# A nanobody against a Lactobacillus RelE/ParE toxin

The target is a type II toxin-antitoxin system RelE/ParE family toxin from Lactobacillus.

Target sequence: MTKKVIFEYYDEKEFKNFLYSLPNKEAAKLLVTINKISEYGLLIAQEQQWVKKLENNLFEIRSIYGSDITRALYFHKSGKYYVITHGFKKKKQKTPDFEKDHAKNIRKRVLKRNKNEN

Starting nanobody, numbered sequentially: QVQLQESGGGLVQAGGSLRLSCAASGSISSFLYTGWYRQAPGKQRELVAVIIVDDTDYADSVKGRFTISRDNAKNTVYLQMDSLRPEDTAVYYCNAYFRENLLISYWGQGTQVTVSS

Computed backbone of the complex, before any changes:
Amino acid sequence: MTKKVIFEYYDEKEFKNFLYSLPNKEAAKLLVTINKISEYGLLIAQEQQWVKKLENNLFEIRSIYGSDITRALYFHKSGKYYVITHGFKKKKQKTPDFEKDHAKNIRKRVLKRNKNEN
Amino acid sequence: QVQLQESGGGLVQAGGSLRLSCAASGSISSFLYTGWYRQAPGKQRELVAVIIVDDTDYADSVKGRFTISRDNAKNTVYLQMDSLRPEDTAVYYCNAYFRENLLISYWGQGTQVTVSS
């Protein structure tokens, strides 16, 4: 099986803890959405509004289950590899600046580390 | 170690029925999500049906003909396929997430369904 997108998690323990904090249906819906993005690719994911670009090399996975809105931020690392930085529940239309800043700090750290390994 | 094993595929005439099974084995038994995907030759793999706890959803192409269900005592998820059409011909894969390990997506080996006209 060849996935079009491969997601890595910056901090697996933190992301697991986030998922465990959600009701089962909300956690499952986010995981299904992540799986669909990996299978269908980003062109279809954007068309279906499963993802949204926030700024250069910063994106949002969008999961809605009933009235509950769950988000995960990610960025492109290299090739097919994308890194999910963290997840959160969204109560307002706009993604909070502190969530974007958190993801951007992770992105800086990961891309610097990746560059040094080359 | 969790393994998913699909069964129930085969050759059937158009208008017929098949029931696919996806059985989970090993030390993990708490389905969080189960979905059935299918892949026809030369086509992208597509999601057909999902069950999340007690909620189900279906691709438009199979609504009213396919039914997904779960038997937790047997750690098994079923896909009942009725009114089968030649365009349902594909390899069907089950996909699951379990509560015990949320970040690992498990896939079965696939089972062939062939619907003759």

All structures and binding effects here were computed, not measured.

## The CDR loops against the target's helices

The first candidate was I52F+Y97H+L103N. The binder's Ile52 lay against the target's Lys25, Ala28 and Lys29, Tyr97 against Leu31, and Leu103 against Tyr9, Glu12, Phe15 and Lys16. The predicted bond was far weaker than the starting design's. No reliable pose emerged, though polar asparagine plausibly suited Leu103's partly aromatic patch poorly.

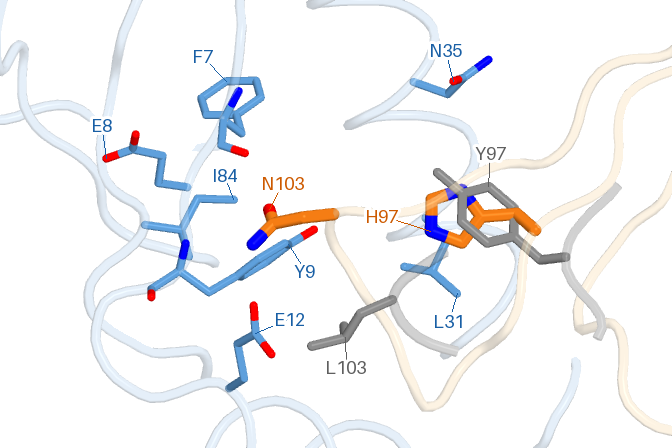
L103N and Y97H overlaid on the earlier pose near the target's Tyr9, Glu12 and Leu31, with old side chains gray, new ones orange and target residues blue. Here and below, any dashes link polar atoms that lie close in one sampled model; only those that persist from model to model count as bonds in the text.

L32Y+N95E+L102F changed Leu32, which touched the target's Asn24 and Ala28; Asn95, hydrogen-bonded to its Asn35; and Leu102, resting on its Leu19, Tyr20 and Leu31. The complex was predicted to form less readily. All three replacements kept those partners, and Tyr32 added hydrogen bonds, but the binder's framework lost contacts with the target's Asn35, Lys36 and Tyr40. Bulkier loops may have displaced it.

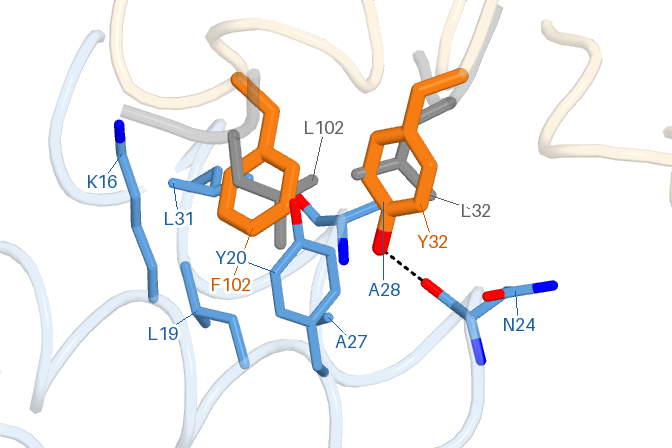
L32Y and L102F beside the target's Tyr20, Asn24 and Ala28.

## CDR2 and the target's Lys25

D54Q+D55R+L102Q replaced Leu102 and both binder aspartates salt-bridged to the target's Lys25; Asp55 also hydrogen-bonded to its Tyr65. In the model, this seemed to hurt binding badly. The pose was uncertain, but arginine facing lysine could have turned attraction into repulsion.

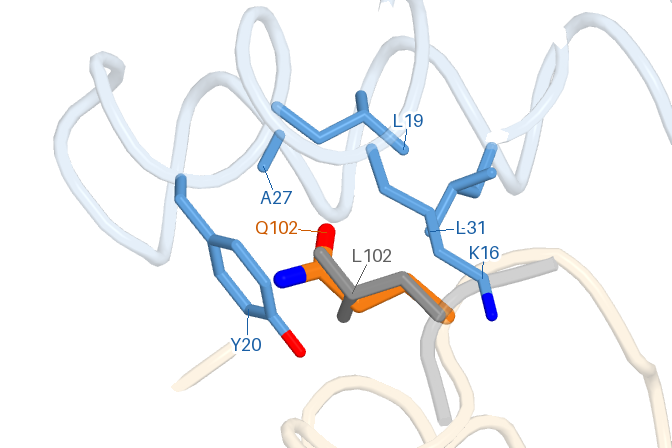
L102Q near the target's Leu19, Tyr20 and Leu31.

L32P+D54T+D55Y altered the same aspartates and Leu32's contact with the target's Asn24 and Ala28. Predicted affinity fell below the baseline, still the starting design. Pro32 retained only Asn24, while Thr54 and Tyr55 merely grazed Lys25 and Tyr65, so little apparently replaced the salt bridges.

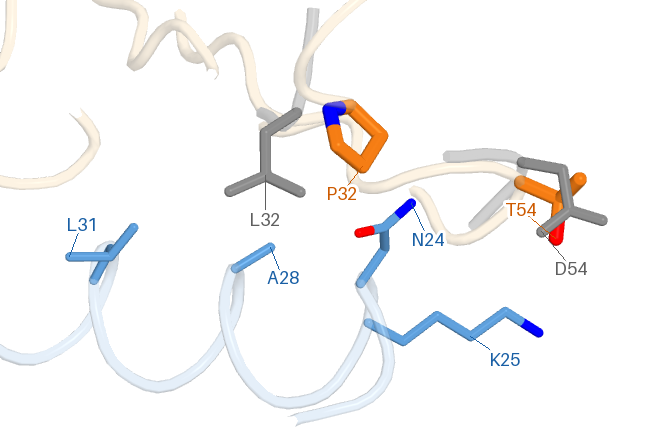
L32P and D54T near the target's Asn24, Lys25 and Ala28.

Y33F+D54Y+D55H swapped the aspartates for rings and removed the hydroxyl from Tyr33, which sat against the target's Val32. The modelled bond was much weaker. Without a dependable pose, lost charge pairing and crowding remained only guesses.

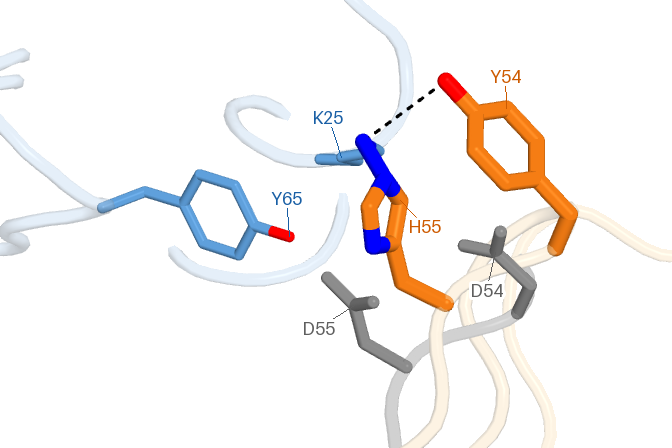
D55H and D54Y by the target's Lys25 and Tyr65.

## CDR3 and the target's Tyr20

V53T+R99V+L102N changed Val53, next to the target's Lys25; Arg99, which packed against and hydrogen-bonded to its Tyr20 and Asn24; and Leu102 on the neighboring hydrophobic patch. The complex was expected to form less readily. Thr53 held its contact, but Val99 kept only a backbone hydrogen bond to Tyr20, and Asn102 touched only Leu19. Thinner packing probably contributed.

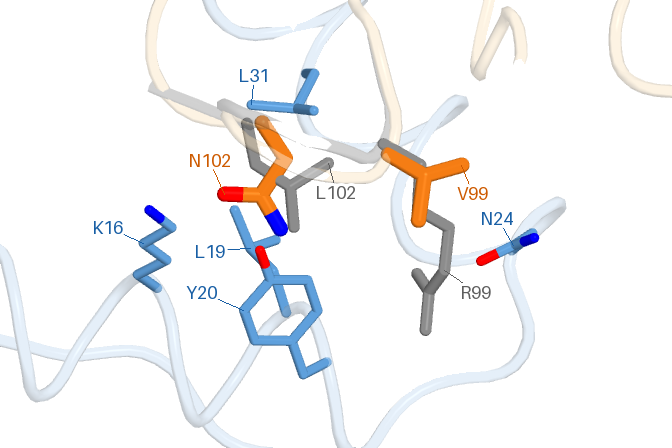
L102N and R99V around the target's Leu19, Tyr20 and Asn24.

I52F+L102M+L103F exchanged three hydrophobic residues, facing the target's Ala28, Leu19 and Phe15 respectively. The changes seemed to hurt predicted binding. Phe52 left the target's Lys25 and Lys29 and reached Tyr65, Met102 lost Leu31, and Phe103 traded Tyr9 for Leu19. Shape apparently mattered as well as hydrophobicity.

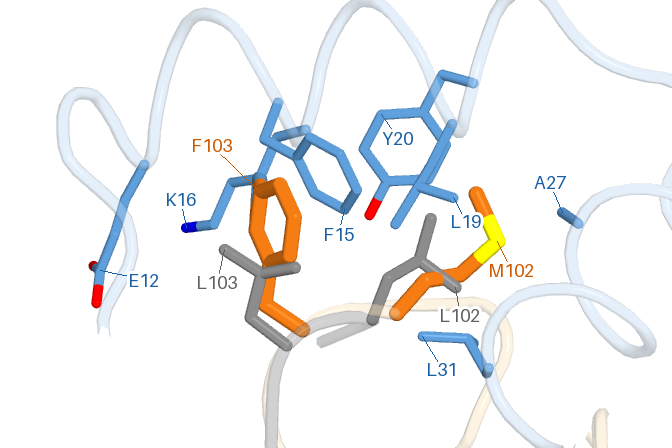
L103F and L102M against the target's Phe15, Leu19 and Tyr20.

D57L+E100R+L102P combined changes at Asp57, which had no steady contact, Glu100, which brushed the target's Tyr20, and Leu102. Predicted affinity rose, and this became the baseline. Arg100 made a backbone hydrogen bond to Tyr20, while Pro102 kept Leu19 and Tyr20 and exchanged Leu31 for Lys16. Leu57 still made no lasting contact. Proline may have stiffened the loop in a useful shape, though its effect was not isolated.

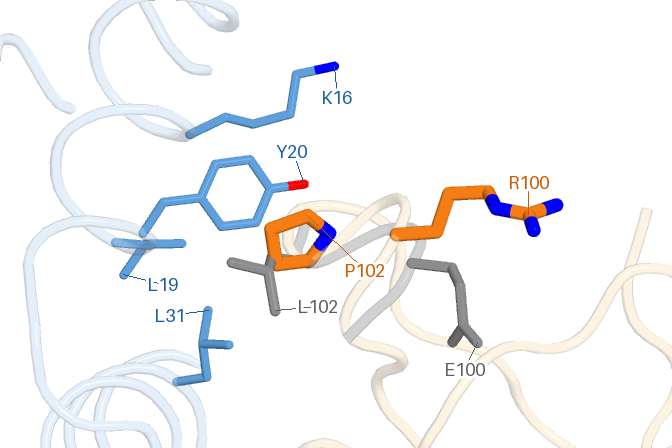
L102P and E100R beside the target's Lys16, Leu19 and Tyr20.

## Around the target's Leu31 and Asn35

D54Q+N95Q+Y97I altered Asp54's salt bridge to the target's Lys25, Asn95's hydrogen bond to Asn35 and Tyr97's packing against Leu31. The computed bond was weaker than the baseline's. Ile97 still reached Leu31, but both glutamines only skimmed their partners, suggesting that the lost polar contacts were costly here.

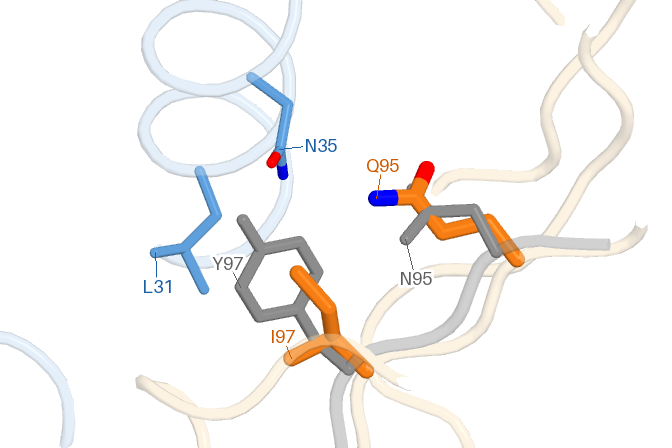
Y97I and N95Q facing the target's Leu31 and Asn35.

R99K+S105N changed Arg99, hydrogen-bonded to the target's Tyr20 and Asn24, and Ser105, which hardly reached its Asn35. The complex was predicted to form more readily, and both changes were carried forward. Lys99 preserved the hydrogen bonds and packed against Asn24, while the longer Asn105 hydrogen-bonded to Asn35. Either addition could have helped.

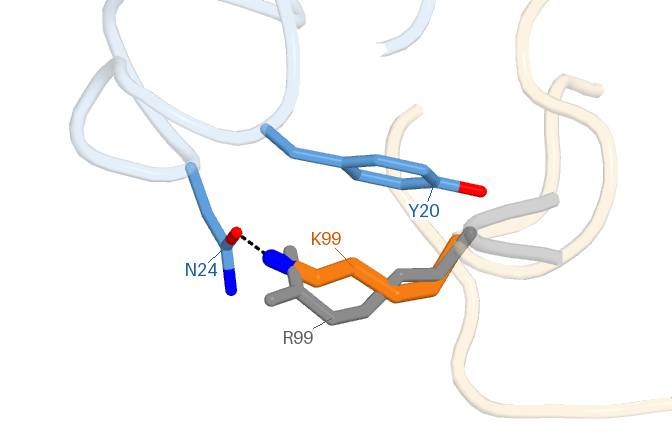
R99K near the target's Tyr20 and Asn24.

Y33F+Y97V+N105P replaced the binder residues contacting the target's Val32, Leu31 and Asn35, respectively. This seemed to hurt modelled binding severely. The pose shifted: Phe33 moved to Leu31, Val97 had no stable partner, Pro105 lacked the hydrogen bond, and framework contacts with the target's Tyr40 were rearranged. Tyr33's hydroxyl may have helped position the binder.

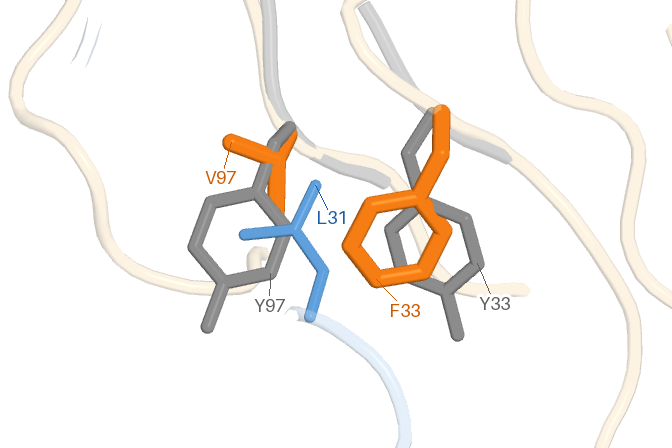
Y33F and Y97V near the target's Leu31, with the old binder overlaid on the new pose.

L32N+Y97F+N105S changed Leu32, against the target's Asn24 and Ala28, along with Tyr97 at Leu31 and Asn105 at Asn35. Expected affinity dropped. Phe97 touched both Leu31 and Asn35, but Asn32 and Ser105 scarcely met their partners. Losing leucine's nonpolar packing was a plausible cost.

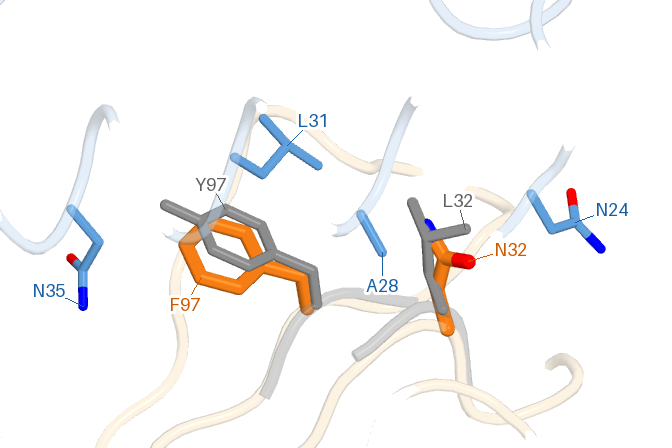
Y97F and L32N by the target's Asn24, Ala28, Leu31 and Asn35.

T34I+Y97A+I104R trimmed Tyr97, which lay on the target's Leu31, and replaced two residues without steady contacts. The predicted bond was stronger, making this the baseline. None of the new side chains touched the target consistently, so direct contacts did not explain the gain. The binder's Tyr33 did reach the target's Ala28, perhaps reflecting a small resettling of the loops.

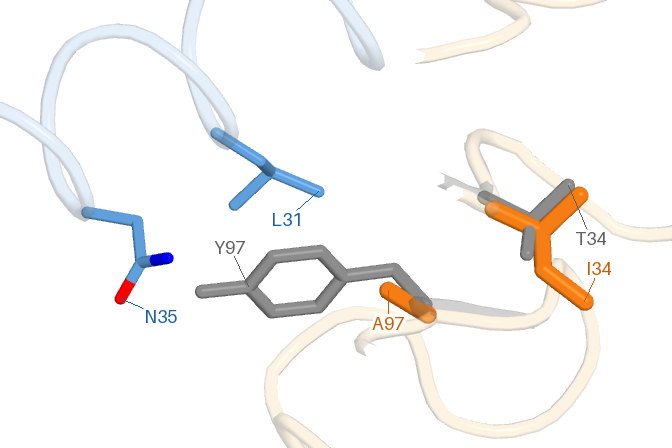
Y97A and T34I with the target's Leu31 and Asn35.

## The CDR2 edge and the CDR3 tip

I34M+I52L+N105P changed the noncontacting Ile34, Ile52 against the target's Lys25, Lys29 and Val32, and Asn105 at its Asn35. The complex was predicted to form about as readily, so the baseline stayed. Leu52 traded Lys25 for Ala28, and Pro105 lost the hydrogen bond. A new salt bridge from the binder's Arg104 to the target's Glu12 may have compensated.

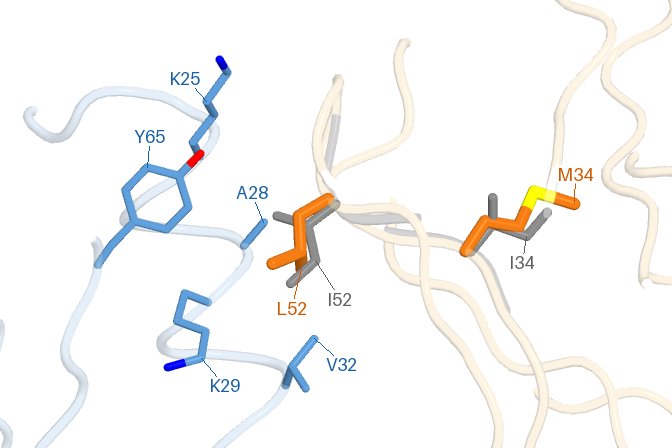
I52L and I34M with the target's Lys25, Ala28, Lys29 and Val32.

V53E+N105D put acids in place of Val53, which touched the target's Asn24 and Lys25, and Asn105. The pair seemed not to matter for predicted binding and was not kept. Glu53 hydrogen-bonded to Asn24, possibly offsetting the hydrogen bonds to Asn35 lost at binder positions 95 and 105.

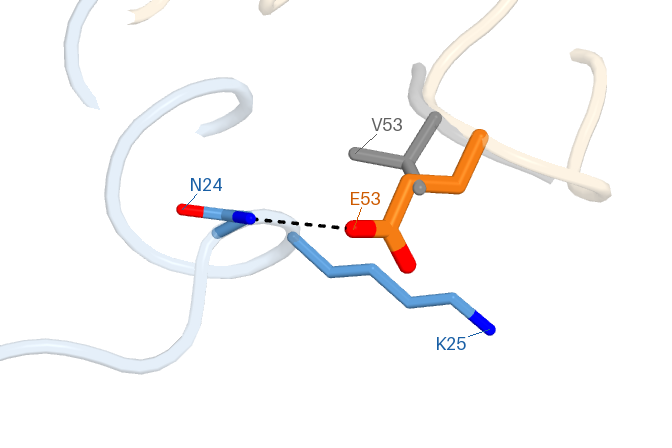
V53E beside the target's Asn24 and Lys25.

D54E+D55T+N105S changed Asp54, by then only grazing the target's Lys25; Asp55, bonded to its Tyr65; and Asn105, bonded to its Asn35. Computed affinity roughly matched the baseline, which stood. Glu54 had no steady contact and Ser105 barely reached Asn35, but Thr55 preserved the Tyr65 hydrogen bond. A small polar residue apparently sufficed there.

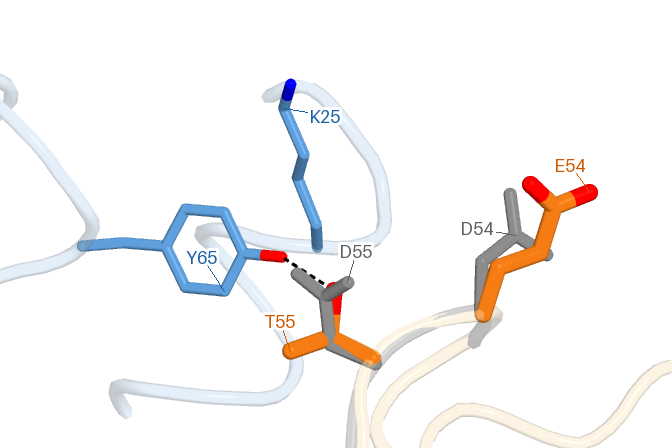
D55T and D54E near the target's Lys25 and Tyr65.

Y33M+P102K+L103Y replaced Tyr33, spanning the target's Ala28, Leu31 and Val32, and the Pro102 and Leu103 pair covering its Tyr9, Phe15, Leu19 and Tyr20. The predicted bond was far weaker. No trustworthy pose remained, though disturbing two hydrophobic patches together was a likely cause.

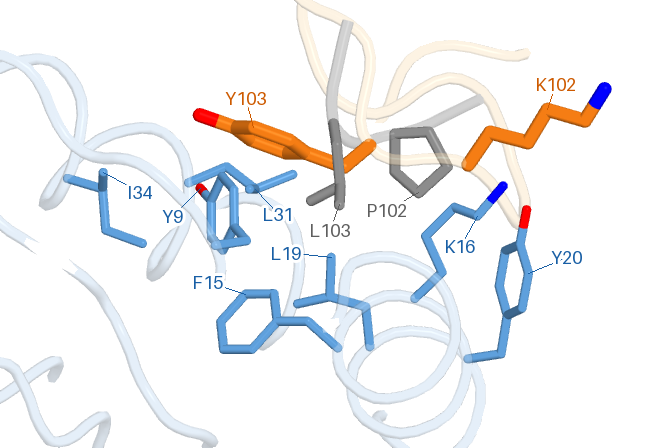
L103Y and P102K overlaid on the earlier pose near the target's Tyr9, Phe15, Leu19 and Tyr20.

## What this target wants

The best design carried T34I+D57L+Y97A+R99K+E100R+L102P+I104R+S105N. It was predicted to bind far better than the start, with a confidently modelled interface.

Final sequence: QVQLQESGGGLVQAGGSLRLSCAASGSISSFLYIGWYRQAPGKQRELVAVIIVDDTLYADSVKGRFTISRDNAKNTVYLQMDSLRPEDTAVYYCNAAFKRNPLRNYWGQGTQVTVSS

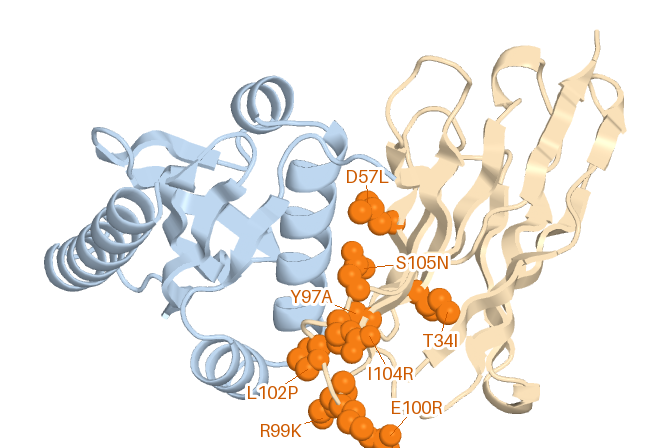
The final complex, with the target pale blue, the binder pale orange and changed side chains as orange spheres.

The predictions favor nonpolar cover for the target's helices: binder Leu103 at Tyr9 and Phe15, Pro102 at Leu19 and Tyr20, Leu32 and Tyr33 around Ala28, and isoleucine or leucine at position 52 by Lys29 and Val32. Position 97 needs no ring.

They also favor long basic residues at binder positions 99 and 100, whose backbones bond to the target's Tyr20, a small polar residue at 55 for Tyr65, and asparagine at 95 for Asn35. Asn105's hydrogen bond appears dispensable. The framework carries contacts too, with Tyr37 at the target's Asn35, Arg45 at Glu39 and Leu47 at Tyr40.

Since changes always came in groups, the cautions are tentative. The predictions argue against replacing the binder's Leu32, Tyr33 or Leu103, and against aromatics at 52, bulky residues at 55, or polar and charged residues at 102.